The target was the DUF2384 domain-containing protein from Marinobacter sp. NP-4(2019).

Target sequence: MPRTLQPRIHNLPSALRGAEMNTEDFEKLQAQAYAEVLELFSYDANEVDKWLLERVRGLNYMTPKEALQSEEGISKLRTLIGRLQHGIPT

Starting minibinder sequence: SLEELEEHADDLAVFVKYKGEIIRKGKNIDVERLLRQVRNLKRNMRYIYNVAKEEKKSASAEDKKRYEEAIKKAKEVLRRLDELERILSQ

Modelled complex:
């Protein structure tokens, strides 16, 4: 991107810029998702550590550890946790 | 859909690989809930298996191959669900 065009990027609608999560809010979301993983495994951190490294079909073959690194990944991870806890509708 | 059921079965298998270790440690009260999920998946997979077998009888040659693949996948998923049920019933 040319440096002379950087100021024009700042003219993007506030709603688009405001949709991105700041670092503090992301870290809270990540910590919440990690806490949900721990709860799913009855707070057995050793088994959680192993599961975090598995490639999971329901995460589009990401590992849960990789999924925790983005808002989108966390959303998929929390959906997966819900399915593992409650099943899928039938 | 068959794909949704396969995905959930795959994800459940990876989950139980580690949750099964927690169950063997005697530290888990979720066994009945997980058994219900596995049994529900088995019922749905048996239904798909039986429908595919019946539909294959009158299918075109091209459709026969599609039904044969579905039958093969359903049988493999059912074997994995039988194993998961065994693990959860220990």
């Amino acid at each position: 991107m040319p440096r002379t065009l950087q100021p024009r990027i700042h003219n993007l609608p506030s709603a688009l810029r405001g949709a991105e999560m700041n670092t503090e809010d992301f870290e809270k979301l990540q910590a919440q998702a990690y806490a949900e993983v721990l709860e799913l495994f009855s707070y057995d951190a050793n088994e959680v550590d192993k599961w975090l490294l598995e490639r999971v079909r329901g995460l589009n073959y990401m590992t849960p550890k990789e999924a925790l690194q983005s808002e989108e990944g966390i959303s998929k991870l929390r959906t997966l946790i819900g399915r593992l806890q409650h099943g899928i509708p039938t | 859909s068959l794909e949704e059921l396969e995905e959930h079965a795959d994800d459940l298998a990876v989950f139980v690989k580690y949750k099964g270790e927690i169950i063997r440690k005697g530290k888990n009260i979720d066994v009945e809930r997980l058994l219900r999920q596995v049994r529900n998946l088995k019922r749905n997979m048996r239904y798909i298996y039986n429908v595919a077998k019946e539909e294959k009888k009158s299918a075109s040659a091209e459709d026969k191959k599609r039904y044969e693949e579905a039958i093969k996948k359903a049988k493999e998923v059912l074997r994995r669900l039988d194993e998961l049920e065994r693990i959860l019933s220990q």

Every structure and outcome here was computed, not measured.

The first mutant changed the binder's isoleucine 22 to arginine and glutamine 37 to isoleucine. Ile22, in helix 1, had rested against the target's Phe41, Asp44 and Glu47, while Gln37, in helix 2, hydrogen-bonded to the target backbone at Leu84 and Gln85. By the model's reckoning, the mutant bound more weakly than the starting design. Arg22 paired with target Asp44 but left Phe41, and Ile37 made no lasting contact. The new salt bridge probably could not repay those losses.

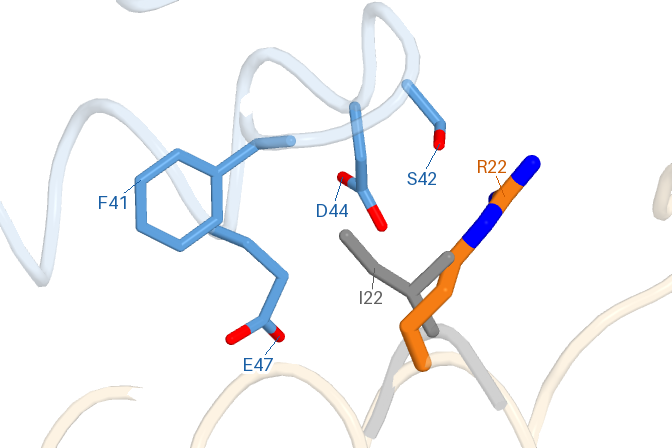
Isoleucine 22 to arginine, with the old side chain gray, the new one orange, and target Phe41, Ser42, Asp44 and Glu47 blue. The close-ups each come from a single predicted structure, whose polar contacts are dashed; the discussion ignores those that don't recur across predictions.

Again from the starting design, the next mutant changed leucine 12 to asparagine and asparagine 28 to methionine. Leu12 had touched target Leu84, and Asn28, in a loop, had hydrogen-bonded to target Ser42. These substitutions greatly weakened the predicted interaction. The binder could not be placed reliably, though a polar amide plausibly suited the greasy Leu84 poorly.

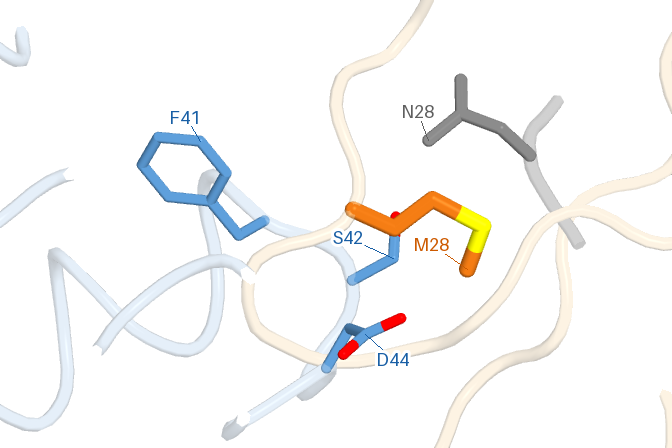
Asparagine 28 to methionine, overlaid on the earlier pose near target Phe41, Ser42 and Asp44.

Aspartate 11 to methionine came with lysine 25 to leucine. Asp11 had hydrogen-bonded to the target backbone at Arg57 and Gly58 and paired with its Arg83; Lys25 had paired with target Asp44 and Glu47. Against the starting design, this was predicted to be a far poorer binder. No trustworthy arrangement emerged, but methionine cannot replace a carboxylate's hydrogen bonds to backbone, a likely cost.

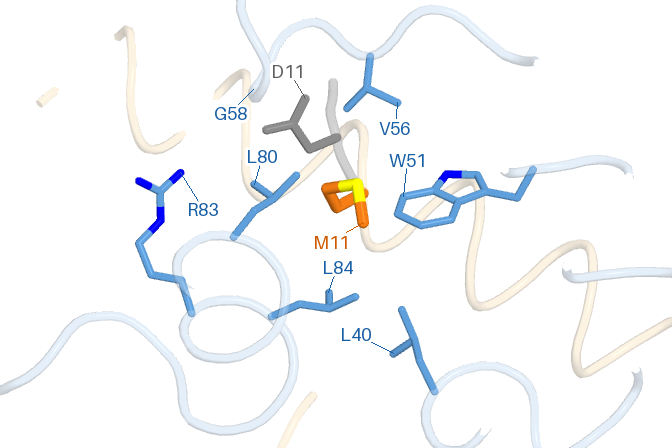
Aspartate 11 to methionine among target Val56, Gly58, Leu80 and Arg83.

Another mutant changed tyrosine 18 to leucine and arginine 33 to leucine. Tyr18 had lain against target Phe41, Lys50, Trp51 and Glu54, and Arg33 had hydrogen-bonded to the target backbone at Leu84 and Gln85. The model judged it about as good a binder as the start, which was retained. Leu18 kept only Phe41 and Trp51, and Leu33 disengaged. New hydrogen bonds from binder His8 and Asn44 to target Arg83 may have compensated.

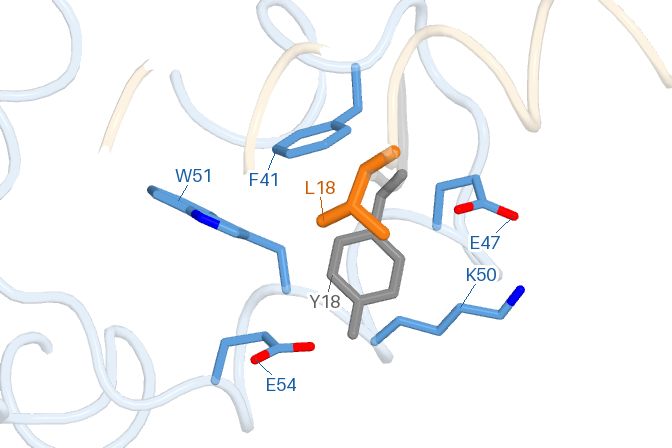
Tyrosine 18 to leucine beside target Phe41, Lys50, Trp51 and Glu54.

Next came glutamate 21 to arginine and arginine 33 to lysine. Glu21 had sat against the target's Glu47, acid beside acid, while Arg33 held the target backbone. The pair greatly strengthened the predicted interaction, making this the best design so far. Arg21 formed a salt bridge with Glu47, despite the target's nearby Lys50, and Lys33 hydrogen-bonded to target His86. Turning repulsion into attraction was a plausible reason, although neither substitution was tested alone.

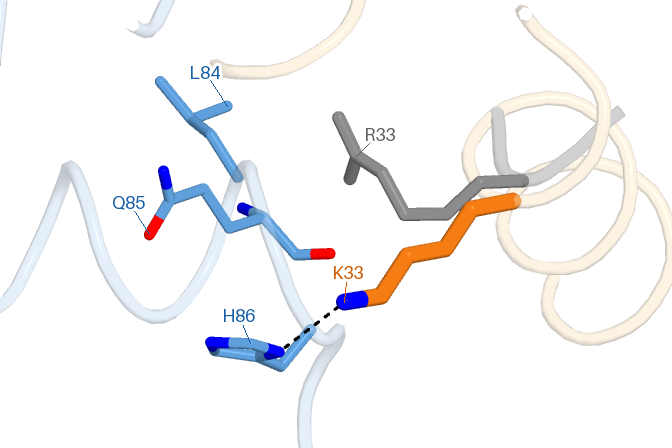
Arginine 33 to lysine near target Leu84, Gln85 and His86.

On that background, leucine 12 to phenylalanine was combined with tyrosine 18 to phenylalanine. Leu12 had touched only target Leu84, and Tyr18 had hydrogen-bonded to target Glu54. Against the best design so far, this was predicted to be a better binder, and both substitutions were carried forward. Phe12 spanned target Arg83, Leu84 and Ile88, while Phe18 lost the hydrogen bond but added target Glu47 to its neighbors. Binder Tyr47 and Ile48 also reached Ile88, so broader nonpolar contact may have helped.

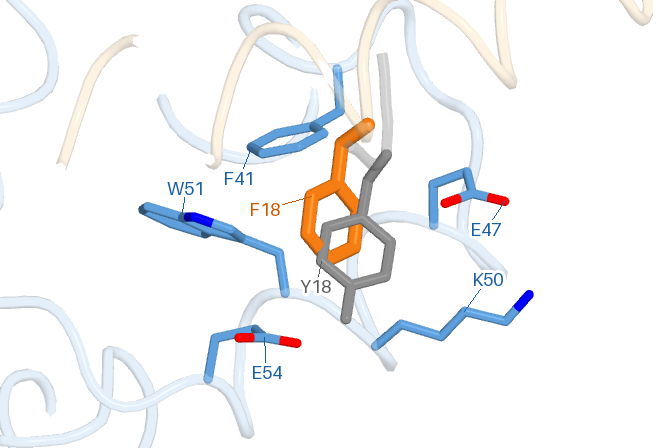
Tyrosine 18 to phenylalanine among target Phe41, Glu47, Lys50, Trp51 and Glu54.

Histidine 8 to serine was paired with leucine 34 to valine. His8 had leaned on target Arg83 and Ile88, whereas Leu34 only grazed target Ser42. In the model's estimation, the mutant roughly matched the best design so far, and it was not kept. Ser8 lost contact and Val34 stayed marginal, suggesting that neither position bore much load.

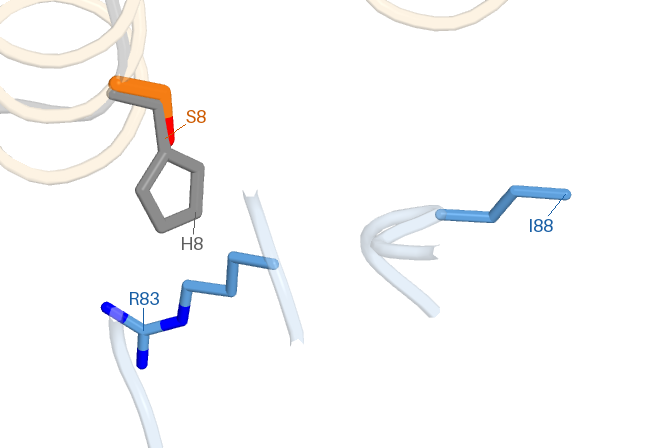
Histidine 8 to serine near target Arg83 and Ile88.

The next substitutions were lysine 17 to threonine and phenylalanine 18 to alanine. Lys17 had just brushed target Glu54, while Phe18 covered the patch around target Phe41 and Trp51. Together they sharply weakened the computed interaction. Thr17 had no stable partner, and Ala18 reached only Phe41. A methyl group was probably too small for this patch, and binder Asp11 also lost its bond to the backbone of target Arg57.

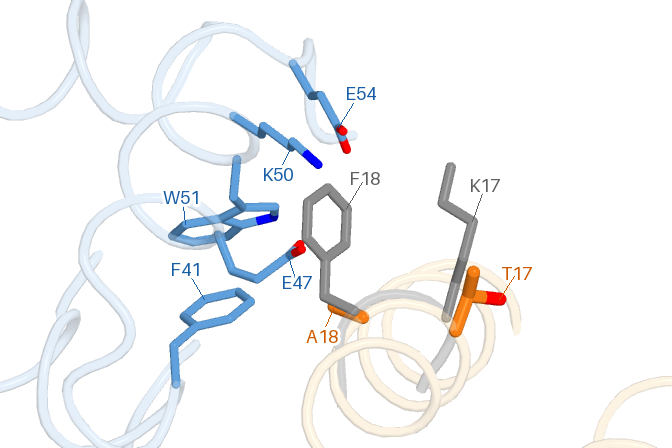
Phenylalanine 18 to alanine and lysine 17 to threonine, facing target Phe41, Trp51 and Glu54.

Glutamate 7 to aspartate accompanied asparagine 44 to glutamine. Glu7 had paired with target Arg83, and Asn44 had bonded to that residue's backbone and touched target Gly87. Compared with the best design so far, predicted binding was about unchanged, and neither was adopted. Asp7 paired with target Arg57 instead, and Gln44 bonded to the backbone of target Ile88, apparently an even exchange of polar contacts.

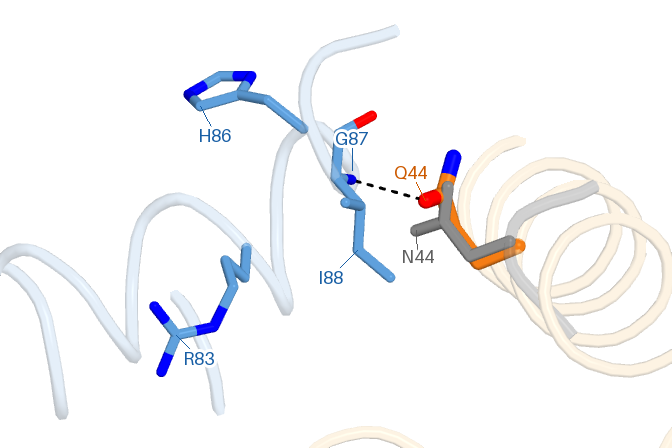
Asparagine 44 to glutamine near target Arg83, Gly87 and Ile88.

A further mutant changed phenylalanine 18 to tyrosine and asparagine 44 to threonine, altering the ring against target Trp51 and the amide beside target Gly87. The model rated it a much weaker binder than the best design so far. Tyr18 regained its hydrogen bond to target Glu54, and Thr44 bonded to the Gly87 backbone. Elsewhere, binder Phe12 left target Arg83 and binder Tyr47 left target Ile88, but salt bridges were gained too. The contacts did not explain so large a drop.

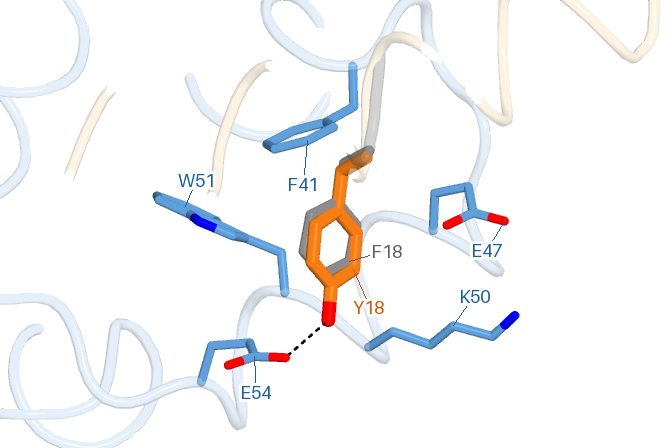
Phenylalanine 18 to tyrosine beside target Phe41, Trp51 and Glu54.

Phenylalanine 18 to leucine was tried with tyrosine 47 to phenylalanine. Phe18 had touched target Phe41, Glu47, Lys50, Trp51 and Glu54, and binder Tyr47 had met target Ile88 and Thr90. The effect was a much weaker predicted interaction. Leu18 retained only Phe41 and Trp51, and Phe47 lost steady contact. Leucine had been tolerated at position 18 earlier, so the combined losses or the changed background may have mattered.

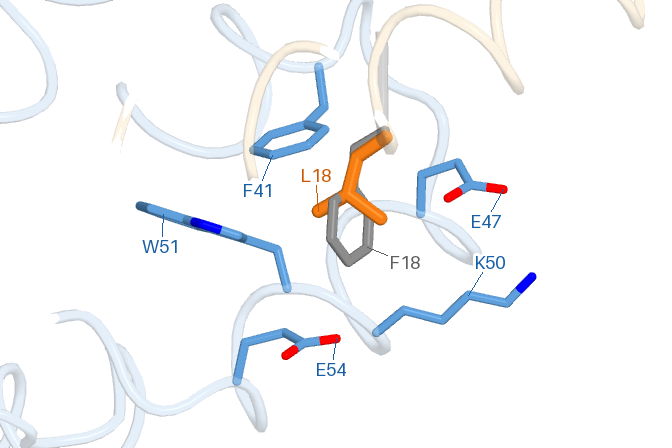
Phenylalanine 18 to leucine facing target Phe41, Lys50 and Trp51.

Then came phenylalanine 18 to methionine and lysine 25 to histidine, replacing the same ring and the partner of target Asp44 and Glu47. Against the best design so far, this was expected to give a poorer binder. Met18 kept the ring's neighbors except Glu47, while His25 engaged nothing consistently. A flexible chain may have fitted less snugly than a ring, though the lost salt bridges could also have contributed.

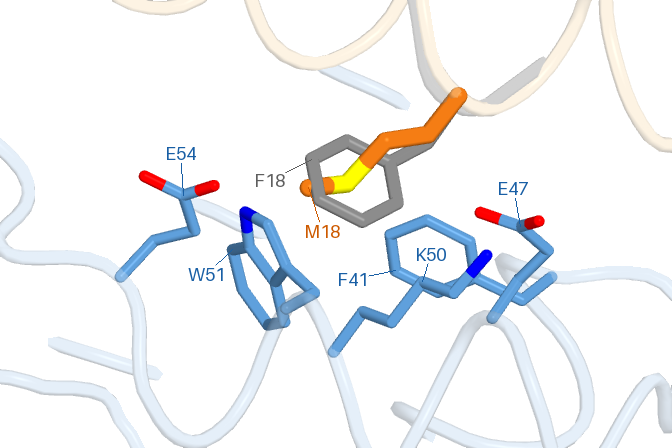
Phenylalanine 18 to methionine among target Phe41, Glu47 and Trp51.

Arginine 21 to tyrosine was combined with isoleucine 22 to methionine. Arg21 had paired with target Glu47, and Ile22 had nestled against target Phe41, Asp44 and Glu47. By the model's reckoning, the mutant bound far more weakly than the best design so far. Its placement was too uncertain for contacts to be read, but removing a positive charge from beside an acidic patch was one possible cause.

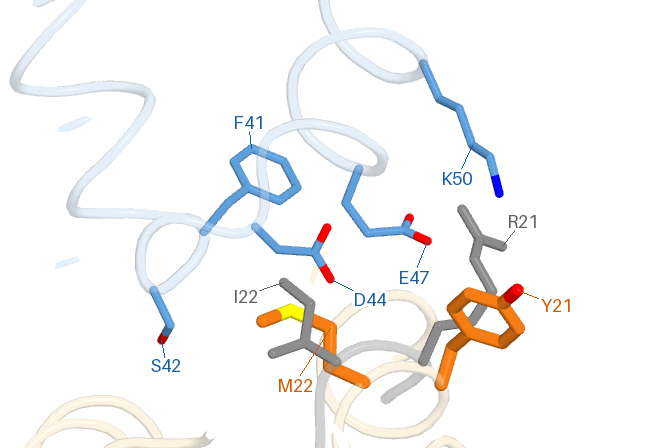
Isoleucine 22 to methionine and arginine 21 to tyrosine near target Phe41, Asp44 and Glu47.

Another mutant joined phenylalanine 18 to tyrosine with lysine 25 to glutamate. Phe18 had covered the target's Trp51 patch, and Lys25 had bridged its Asp44 and Glu47. The pair left the modelled interaction about where it was and was set aside. Glu25 made no lasting contact, but Tyr18 hydrogen-bonded to target Glu54, which binder Val14 and Lys17 also engaged. Those gains may have offset the lost bridges, and tyrosine was evidently not always costly here.

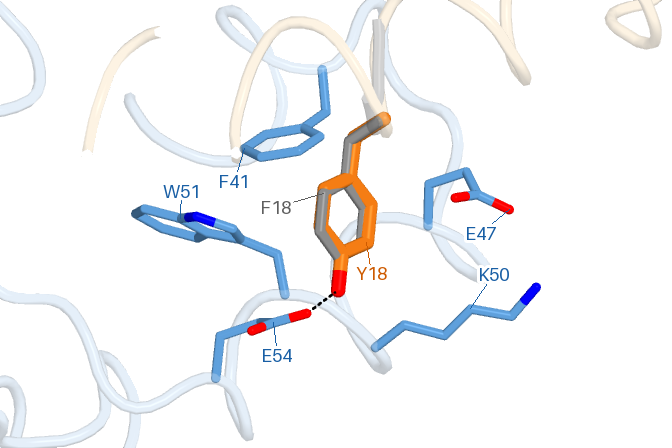
Phenylalanine 18 to tyrosine with target Glu47, Lys50, Trp51 and Glu54.

Aspartate 10 to glutamate was tried with asparagine 44 to threonine. Asp10 had paired with target Arg57, and Asn44 had bonded to the backbone of target Arg83. Against the best design so far, the result was a better predicted binder, and both substitutions were kept. Glu10 preserved the salt bridge, and Thr44 settled against target Ile88. The longer acid may have reached Arg57 more comfortably. Since Thr44 had also appeared in a much poorer mutant, its value remained uncertain.

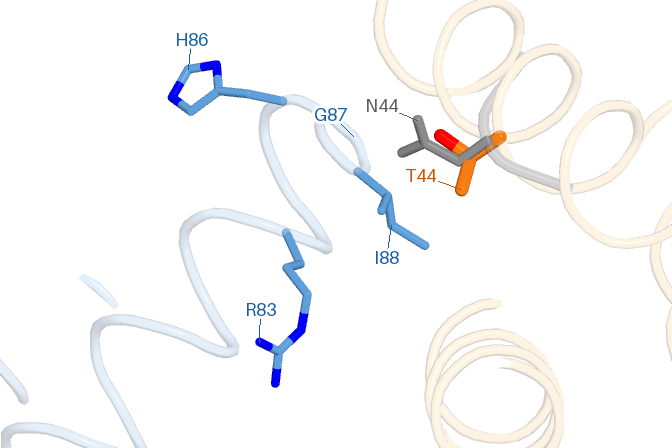
Asparagine 44 to threonine near target Arg83, Gly87 and Ile88.

The following mutant changed phenylalanine 12 to histidine and valine 14 to leucine. Phe12 had covered target Arg83, Leu84 and Ile88, while Val14 scarcely reached target Trp51 and Glu54. The model put its binding about level with the best design so far, which stood. His12 lost Arg83, but the longer Leu14 met Trp51 and Glu54 more fully, perhaps balancing the loss.

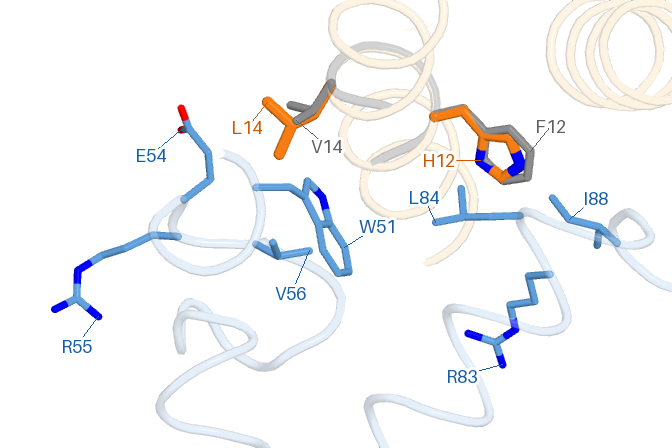
Phenylalanine 12 to histidine and valine 14 to leucine, with target Trp51, Glu54, Arg83, Leu84 and Ile88.

Glutamate 6 to aspartate came with asparagine 40 to glutamine. Glu6 had paired with target Arg57, and Asn40 had skimmed target Gln85. These substitutions hardly altered the predicted interaction and were not retained. Asp6 kept the bridge and Gln40 bonded to the backbone of target His86, a gain possibly cancelled when binder Glu7 lost its bridge to target Arg83.

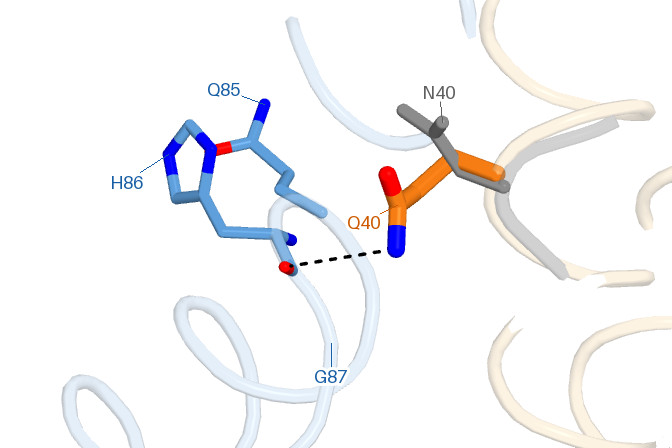
Asparagine 40 to glutamine beside target Gln85, His86 and Gly87.

Lysine 19 to tryptophan was paired with tyrosine 47 to asparagine. Lys19 had hydrogen-bonded to the target's Ser42 and Leu40 backbone, and Tyr47 had touched target Thr90. Relative to the best design so far, this was predicted to be a poorer binder. Trp19 kept only the backbone bond, and the shorter Asn47 fell out of contact. Either loss could have been responsible.

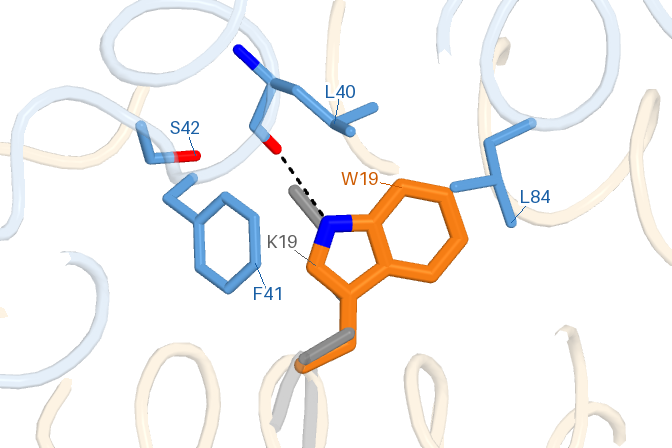
Lysine 19 to tryptophan near target Leu40, Phe41, Ser42 and Leu84.

Phenylalanine 12 to tyrosine was combined with asparagine 40 to glutamine. Phe12 had lain across target Arg83, Leu84 and Ile88, with Asn40 at the fringe of target Gln85. By the model's reckoning, the mutant bound about as well as the best design so far, without replacing it. Tyr12 kept those neighbors and bonded to the Arg83 backbone, while Gln40 touched target His86. The added hydrogen bond may merely have replaced one with water.

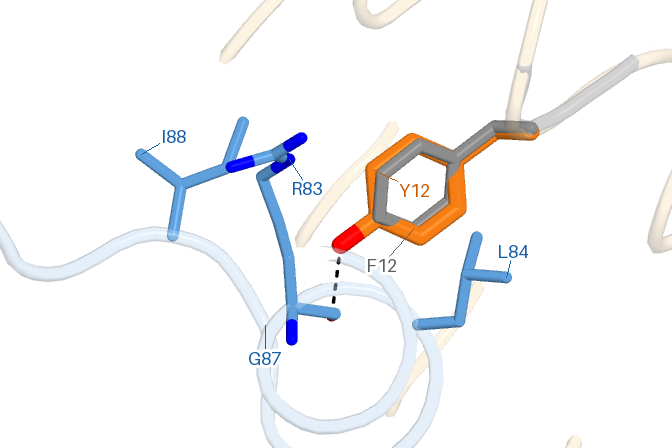
Phenylalanine 12 to tyrosine among target Arg83, Leu84, Gly87 and Ile88.

The best design overall carried aspartate 10 to glutamate, leucine 12 to phenylalanine, tyrosine 18 to phenylalanine, glutamate 21 to arginine, arginine 33 to lysine and asparagine 44 to threonine. It was predicted to bind far better than the start, with a confidently modelled interface.

Final sequence: SLEELEEHAEDFAVFVKFKGRIIRKGKNIDVEKLLRQVRNLKRTMRYIYNVAKEEKKSASAEDKKRYEEAIKKAKEVLRRLDELERILSQ

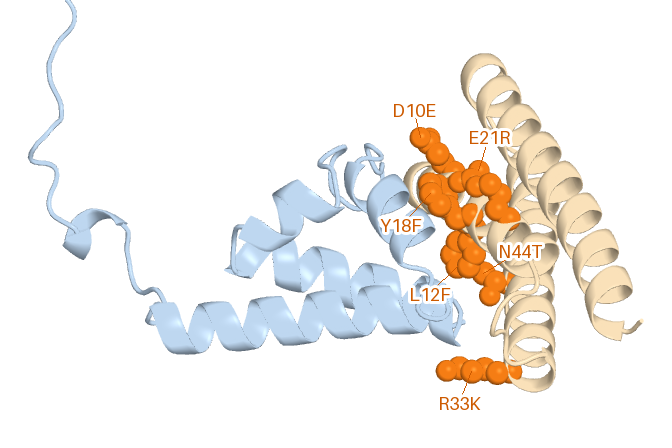
The final complex, with the target pale blue, the binder pale orange and the substituted side chains as orange spheres.

The predictions favored an interface carried mainly by helix 1, with an aromatic center: Phe12 on target Leu84 and Ile88, the unvaried Phe15 on target Leu40, Phe41 and Leu84, and Phe18 on target Phe41 and Trp51. At one end, they favored acids at binder positions 6, 7, 10 and 11, facing target Arg57, Arg83 and nearby backbone. At the other, they favored Lys19 by target Ser42, a positive Arg21 opposite target Glu47, and a nonpolar Ile22 against Phe41. Helix 2 added Thr44, Tyr47 and Ile48 around target Ile88 and Thr90, while Gln37 bonded to target Gln85 and Lys33 ended up paired with target Glu39.

Because substitutions came in pairs, the cautions are tentative. The predictions argued against a tiny side chain at binder position 18, a small polar one at 12, and giving up Asp11, Arg21, Ile22 or Tyr47.